Engineer: The target is the urease accessory protein UreE from Paenibacillus: MIIEQIVTHIGQLASTERENRHLEKVYLPSDDLVKRIQRVVTDHGRELGISLRQPIDLSHGDVLYMDNDNLIVVEVLPEDILVIHPRSMKEMGDIAHKLGNRHLPAQFEREQMLVQYDYLVEEMLSHLGIPHTHEKKKVSQPFRHVGHSHG

The starting minibinder is: GLSPSKQQALFDLFGEMAEMIENGELDENDEEAVMNVMAELMRERGFSESEVDQAMKAFEGEPNPHAAMFKIMKLFFSPESEEESQ

Modelled complex:
């Protein structure tokens, strides 16, 4: 089976549409959400080819396949995340500088920064004295390496 | 969202502002000074006036300057889908 487009998002389906179908999940690490072309296996052992026609990323909750009886949905695996809580513009700027120098992707929400766990990053945050926590989280969007690592 | 090179430039200018605060050249609690410095640094690094205006709007009604920086970061580093998913 080859998936060439995302059908919809699970949040767009009525509960009856979800509950009346057999649910299969494709578990993906967040780093694989950017892979438009990949071979995957569902939690029921079904092999799928993903070959998206549009230049889009997968997201947690994307419906890859739906018919009258079946539903195949992307589920992102939990991963280790550093949740960072800068308390001032000084701390924010210091982190931004360090992350930029390392070309590390970050996500930003509600006065916190999220980065993928790396012991060197955690050590840097501790050295700077910046509040942070190490959490296991399902991120709905991929971390993108957005700097051209080569410019 | 911004191009990858402008996202990097935004990180660099925030680092420069942190250094100015450390050196006493900028008072992070002086919102007008912070806004003026940020706008000037953004223009020097090739941001458009539209992008500068968006950043300045993040300070409107925001009692905490570093919270404004979070809004700016969220605006400029978000995937395009986040702005459309509202």
């Amino acid at each position: 089976m080859i998936i060439e487009q995302i059908v919809t998002h699970i949040g767009q389906l009525a509960s009856t549409e979800r509950e009346n179908r057999h649910l299969e999940k494709v578990y993906l690490p967040s780093d694989d959400l950017v892979k438009r072309i990949q071979r995957v296996v569902t939690d029921h052992g079904r092999e799928l080819g993903i070959s998206l026609r549009q230049p889009i990323d997968l997201s947690h909750g994307d419906v890859l396949y739906m018919d009258n009886d079946n539903l195949i949905v992307v589920e992102v695996l939990p991963e280790d995340i550093l949740v960072i809580h800068p308390r001032s513009m000084k701390e924010m700027g210091d982190i931004a500088h360090k992350l930029g120098n390392r070309h590390l992707p970050a996500q930003f929400e509600r006065e916190q920064m999220l980065v993928q766990y790396d012991y060197l990053v955690e050590e840097m945050l501790s050295h700077l004295g910046i509040p942070h926590t190490h959490e296991k989280k399902k991120v709905s969007q991929p971390f993108r390496h957005v700097g051209h690592s080569h410019g | 969202g911004l191009s990858p090179s402008k996202q990097q430039a935004l990180f660099d200018l925030f680092g420069e502002m942190a250094e100015m605060i450390e050196n006493g050249e900028l008072d992070e609690n002086d919102e007008e000074a912070v806004m003026n410095v940020m706008a000037e640094l953004m223009r020097e690094r090739g941001f458009s006036e539209s992008e500068v205006d968006q950043a300045m709007k993040a300070f409107e009604g925001e009692p905490n300057p570093h919270a404004a920086m979070f809004k700016i970061m969220k605006l400029f580093f978000s995937p395009e889908s986040e702005e459309e998913s509202q």

Analyst: All the structures and outcomes here are computed predictions, and none has been tested experimentally.

Engineer: The first variant has asparagine in place of Gly15 and leucine in place of Ala18, both in binder helix 1. Gly15 grazes target Gly93 and His97, while Ala18 rests against target Lys90 and Gly93. Will the pair let the binder engage the target more strongly in the model?

Analyst: No, far less strongly, by prediction. No reliable bound arrangement emerges, so there are no new contacts to read. Larger side chains may not fit against the target helix, but neither substitution can be blamed alone.

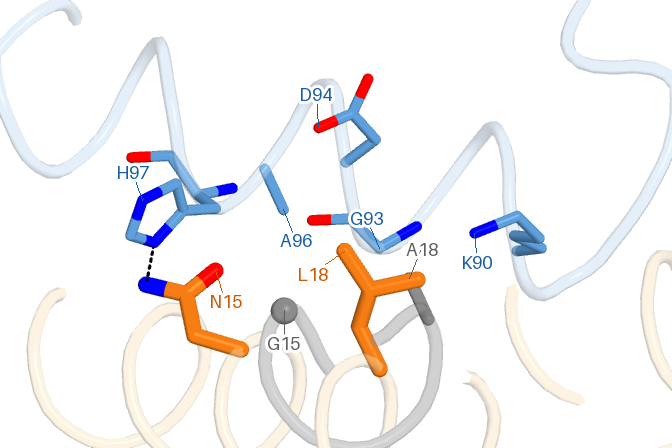
Leucine in place of Ala18 and asparagine in place of Gly15, with old side chains gray, new ones orange, and target Lys90, Gly93, Asp94, Ala96 and His97 blue. In every panel, a dashed line is a polar contact in that particular model; the description keeps to bonds found in a majority of the models.

Engineer: Take just asparagine in place of Ala18, at that spot against target Lys90 and Gly93. Is predicted binding stronger or weaker than the starting design's?

Analyst: Weaker. Again the model cannot place the binder with confidence. The target's Gly93 has no side chain, which probably lets the helices sit too close for asparagine.

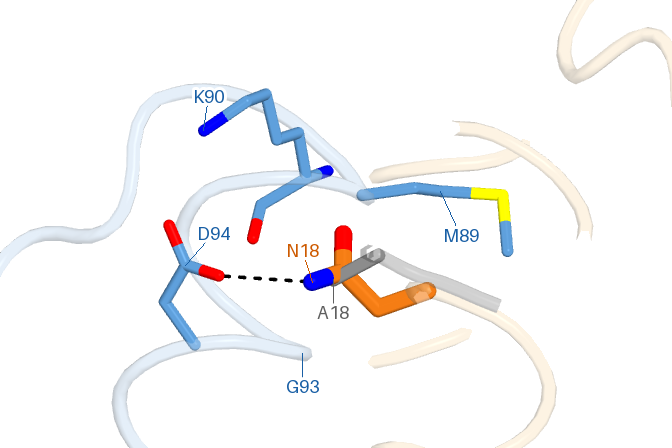
Asparagine in place of Ala18, with target Met89, Lys90, Gly93 and Asp94.

Engineer: Hypothetically, would threonine in place of the same Ala18 make binding worse or better?

Analyst: Worse, the prediction says, and the placement stays uncertain. Threonine branches right beside the backbone, so even it may be too wide. The starting design remains the running best.

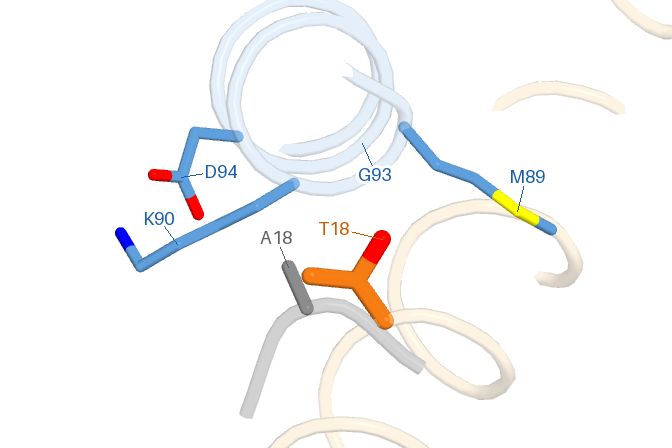
Threonine in place of Ala18, with target Met89, Lys90, Gly93 and Asp94.

Engineer: Binder Glu22, in helix 1, lies against target Lys90 and forms a salt bridge with it. Will aspartate in place of Glu22 strengthen the modelled binding?

Analyst: No, it comes out about the same, and Glu22 stays. The shorter aspartate still touches Lys90 but loses the salt bridge, which suggests that the bridge contributes little.

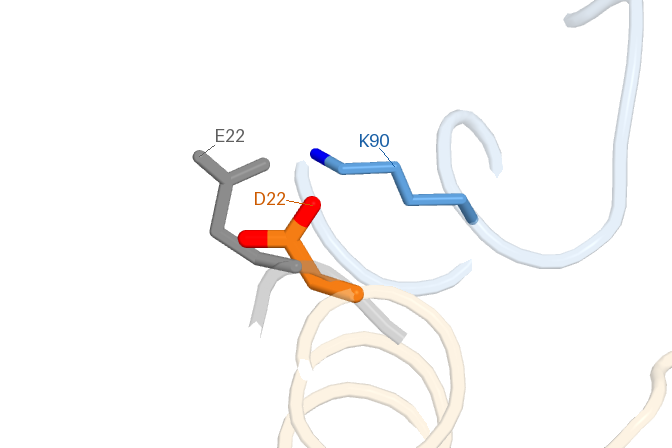
Aspartate in place of Glu22, with target Lys90.

Engineer: Next come glutamate in place of Ser5 and serine in place of Ala18, both in helix 1. Ser5 has no lasting target contact, while Ala18 meets target Lys90 and Gly93. Stronger or weaker predicted binding?

Analyst: Stronger, and this becomes the running best. Ser18 sits against target Gly93 and hydrogen-bonds to Asp94 and the Lys90 backbone, while Glu5 finds no steady partner. Elsewhere, binder His66 gains contacts with target Pro86 and Ser88, and binder Lys74 with target Phe108, though binder Phe14 leaves target Ala96. Serine plausibly adds hydrogen bonds with little bulk, but the two substitutions share the credit.

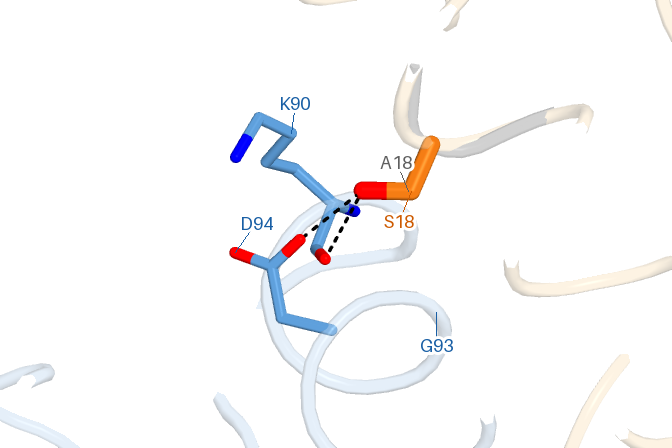
Serine in place of Ala18, with target Lys90, Gly93 and Asp94.

Engineer: Binder Leu13, also in helix 1, makes no steady contact with the target. Would valine in place of Leu13 make the expected binding worse or better?

Analyst: Better, so valine joins the running best. It has no steady target contact either. Binder Lys74 gains a hydrogen bond to the backbone of target Arg110, but the contacts don't explain how valine helps.

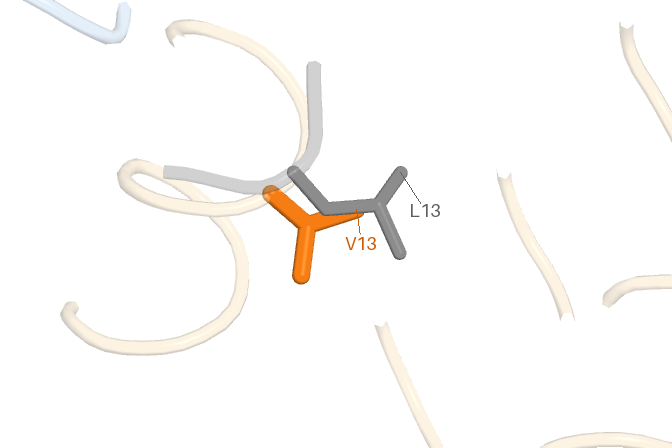
Valine in place of Leu13, with no target residue near enough to draw.

Engineer: In binder helix 4, Met69 leans on target Met89 and Met92. Will threonine in place of Met69 let the binder engage more strongly?

Analyst: Yes, more strongly in the prediction, and it is carried forward. Thr69 keeps only the Met92 contact. Binder Phe11 trades target Gly100 for Phe108, and binder Glu28 loses target Met89. A shorter side chain might let the helices settle differently, though that is a guess.

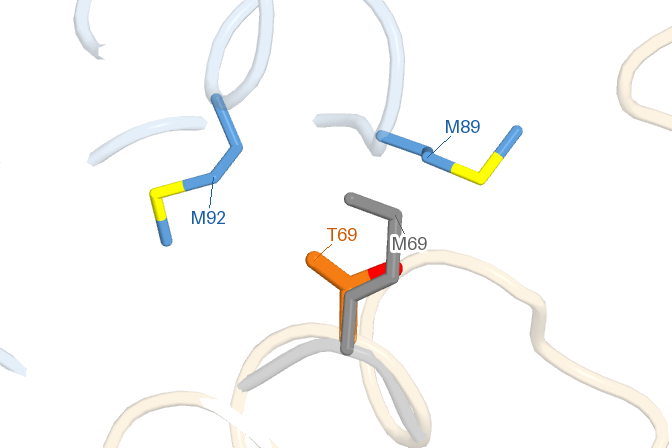
Threonine in place of Met69, with target Met89 and Met92.

Engineer: In the running best, Phe11 of helix 1 nestles among target Ala96, Leu99, Phe108 and Met113. With methionine in place of Phe11, is modelled binding stronger or weaker?

Analyst: Weaker. Methionine reaches only Ala96 and Phe108, and binder Gln8 loses its contact with target His103 and its hydrogen bond to the Leu104 backbone. The broad, rigid ring probably fills this hydrophobic patch better than a flexible chain.

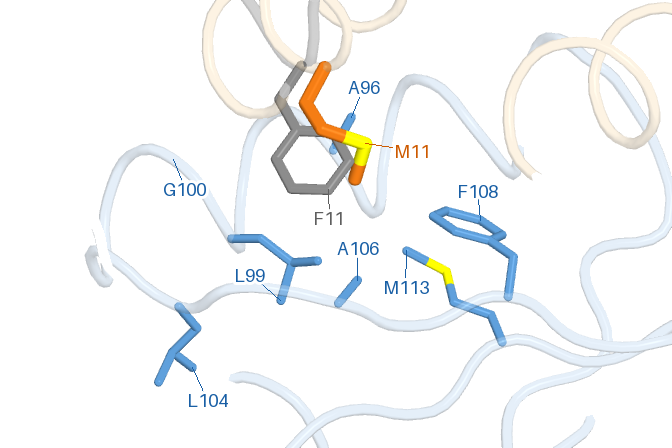
Methionine in place of Phe11, with target residues including Ala96, Leu99, Phe108 and Met113.

Engineer: Glu84, in the binder's tail, has no stable target contact. Hypothetically, would aspartate in place of Glu84 make binding worse or better?

Analyst: Neither, as computed, so Glu84 stays. Aspartate finds no partner either, and keeping the same charge outside the interface presumably changes little.

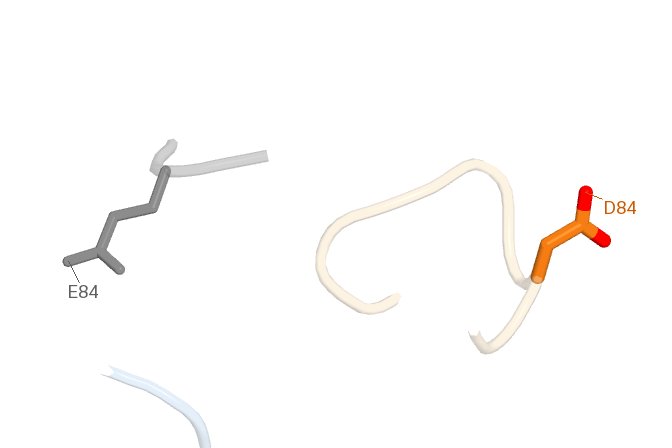
Aspartate in place of Glu84, with the old binder laid onto the new pose and no target residue near enough to draw.

Engineer: Binder Ser18 touches target Gly93 and hydrogen-bonds to Asp94 and the Lys90 backbone. Will valine in place of Ser18 give a stronger predicted hold?

Analyst: No, a weaker one. Valine presses against Lys90 and Gly93 but makes neither hydrogen bond, and binder Ile21 loses touch with Lys90. The missing hydroxyl may matter, as may branching, since threonine has a hydroxyl and also fares poorly.

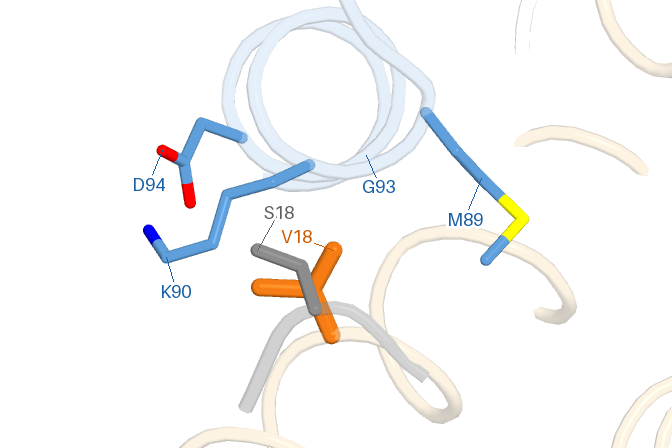
Valine in place of Ser18, with target Met89, Lys90, Gly93 and Asp94.

Engineer: In the running best, Glu5 now hydrogen-bonds to the backbone of target Gly147. Pick the word for predicted binding with glutamine in place of Glu5: stronger or weaker?

Analyst: Neither; about equal, and Glu5 is kept. Glutamine only brushes target Val146 and Gly147, so neither that hydrogen bond nor the negative charge seems essential.

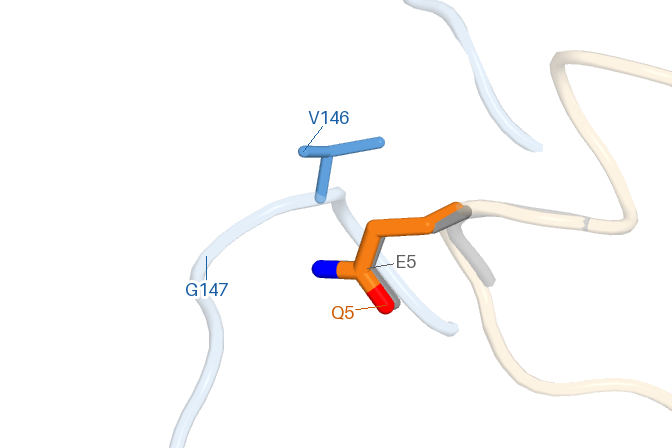
Glutamine in place of Glu5, with target Val146 and Gly147.

Engineer: Phe70, in binder helix 4, lies against target Met92, Phe108, Glu111 and Gln112. Would tryptophan in place of Phe70 make modelled binding worse or better?

Analyst: Neither better nor worse, so Phe70 stays. Tryptophan keeps those contacts and adds target Pro86 and Met113. The site apparently has room for a larger ring, but the extra contact brings no clear gain.

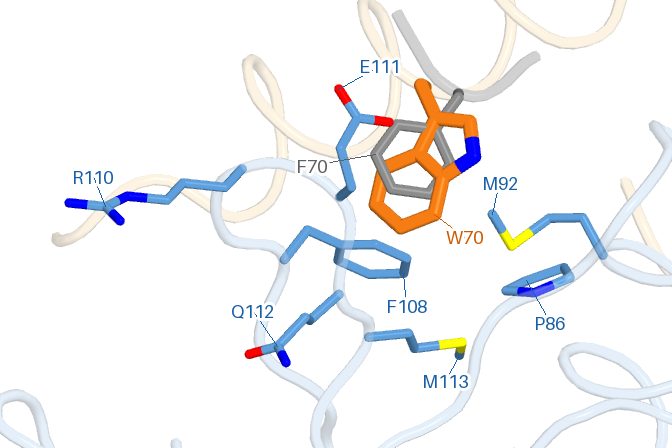
Tryptophan in place of Phe70, with target Pro86, Met92, Phe108 and Arg110 through Met113.

Engineer: On the same helix, Lys74 touches target Phe108 and hydrogen-bonds to the Arg110 backbone. Will glutamine in place of Lys74 let the binder engage more strongly?

Analyst: No, about as strongly in the model, and the running best is unchanged. Glutamine gives up the Phe108 contact but preserves the hydrogen bond, suggesting that a neutral donor serves as well as a charged one.

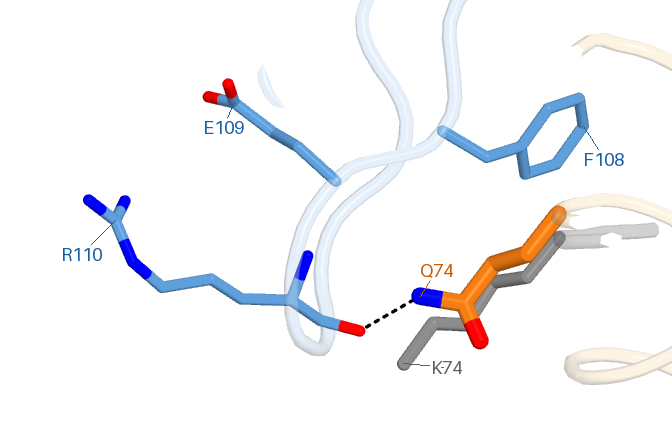
Glutamine in place of Lys74, with target Phe108, Glu109 and Arg110.

Engineer: Return to binder Ser18, beside target Gly93 and hydrogen-bonded to Lys90 and Asp94. With histidine in place of Ser18, is expected binding stronger or weaker?

Analyst: Weaker. Histidine makes both hydrogen bonds and lies against all three residues, yet binder Ile21 loses target Lys90, while binder Phe11 and Phe77 pick up target Ala106. The ring may nudge the binder out of position, so hydrogen bonding seems insufficient without small size.

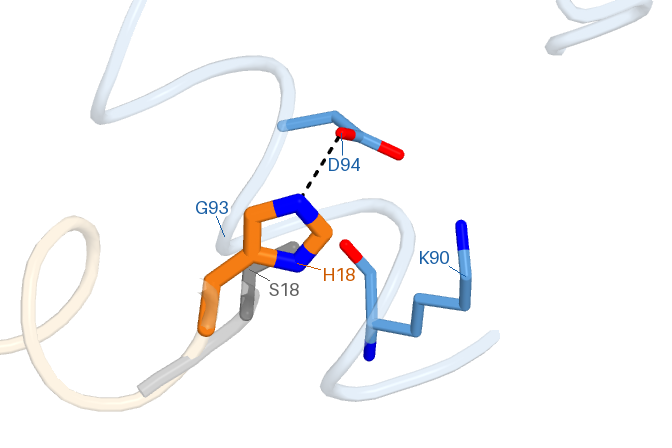
Histidine in place of Ser18, with target Lys90, Gly93 and Asp94.

Engineer: Pro65, in binder helix 4, only skims target Met89. Hypothetically, would isoleucine in place of Pro65 make binding worse or better?

Analyst: Neither, by prediction, and Pro65 remains. Isoleucine makes fuller contact with Met89, and binder Phe11 reaches target Ala106. Covering Met89 may be worth little, which also fits threonine in place of Met69.

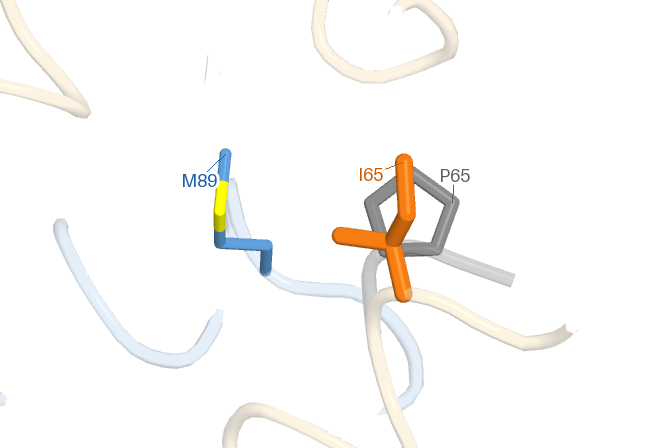
Isoleucine in place of Pro65, with target Met89.

Engineer: Consider lysine in place of Phe70, whose ring meets target Met92, Phe108, Glu111 and Gln112. Will the binder engage more strongly?

Analyst: No, it is predicted to engage less strongly. Lysine scarcely reaches Met92, and binder Phe11 and Phe77 both lose target Phe108. Binder Lys74 gains a salt bridge to target Glu111 but drops its hydrogen bond to Arg110. Since tryptophan is tolerated, a large hydrophobic side chain here probably holds this cluster together.

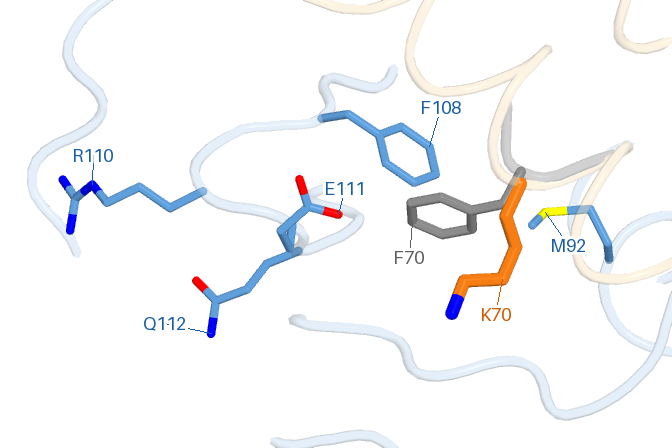
Lysine in place of Phe70, with target Met92, Phe108, Arg110, Glu111 and Gln112.

Engineer: Now take glycine in place of Ser18 with lysine in place of His66. Ser18 engages target Lys90, Gly93 and Asp94. His66, in helix 4, lies along target Pro86, Arg87 and Ser88, hydrogen-bonding to the Pro86 and Ser88 backbones. Stronger or weaker predicted binding?

Analyst: Weaker. Glycine hardly meets Lys90 and Gly93. Lysine still touches Arg87 and Ser88 and forms a salt bridge with target Glu111, but the original hydrogen bonds at both positions are gone. That loss is a likely cause, though the two effects cannot be separated.

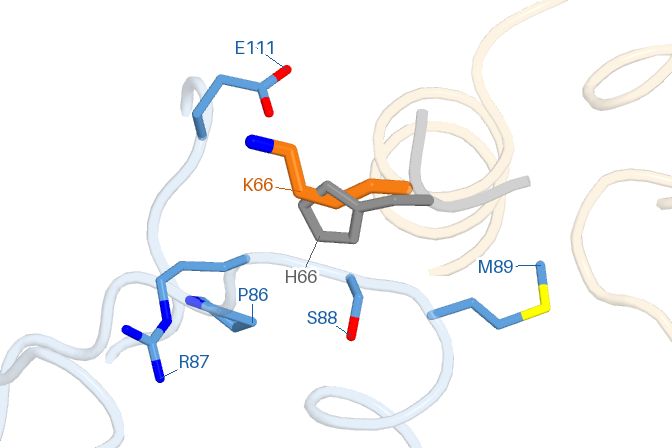
Lysine in place of His66, with target Pro86, Arg87, Ser88, Met89 and Glu111.

Engineer: Which design is best overall?

Analyst: The one with glutamate in place of Ser5, valine in place of Leu13, serine in place of Ala18 and threonine in place of Met69. It is predicted to bind far better than the start, with a confidently modelled interface: GLSPEKQQALFDVFGEMSEMIENGELDENDEEAVMNVMAELMRERGFSESEVDQAMKAFEGEPNPHAATFKIMKLFFSPESEEESQ

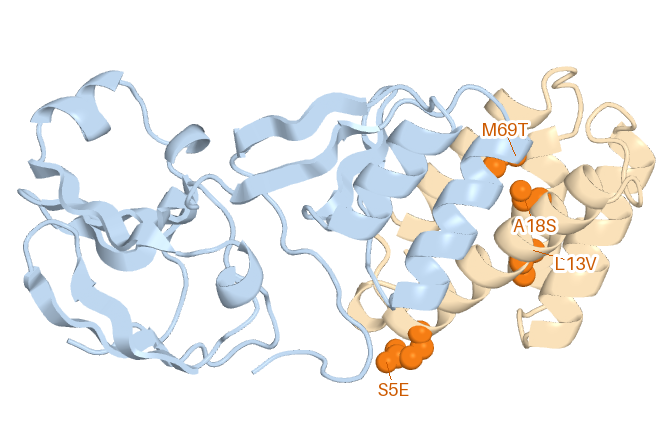
The whole final complex, with the target pale blue, the binder pale orange and the side chains that differ from the start as orange spheres.

Engineer: What does this target want from a binder?

Analyst: The predictions favor an interface carried by binder helices 1 and 4. Binder Phe11, Phe70, Met73 and Phe77 gather around target Phe108 and its hydrophobic neighbors. Position 11 prefers phenylalanine to methionine, position 70 accepts phenylalanine or tryptophan, and nearby position 69 does better with threonine than methionine. Away from the interface, valine is favored at 13 for unclear reasons.

Opposite target Gly93, they favor a very small residue at binder position 18, with serine able to hydrogen-bond to target Lys90 and Asp94. Binder His66 and its hydrogen bonds to the target backbone look worth keeping, though no variant isolates them. Binder positions 5, 22, 65, 74 and 84 tolerate the alternatives tried. The predictions argue against branched or bulky side chains at 18, and against giving up the aromatic ring at 11 or 70.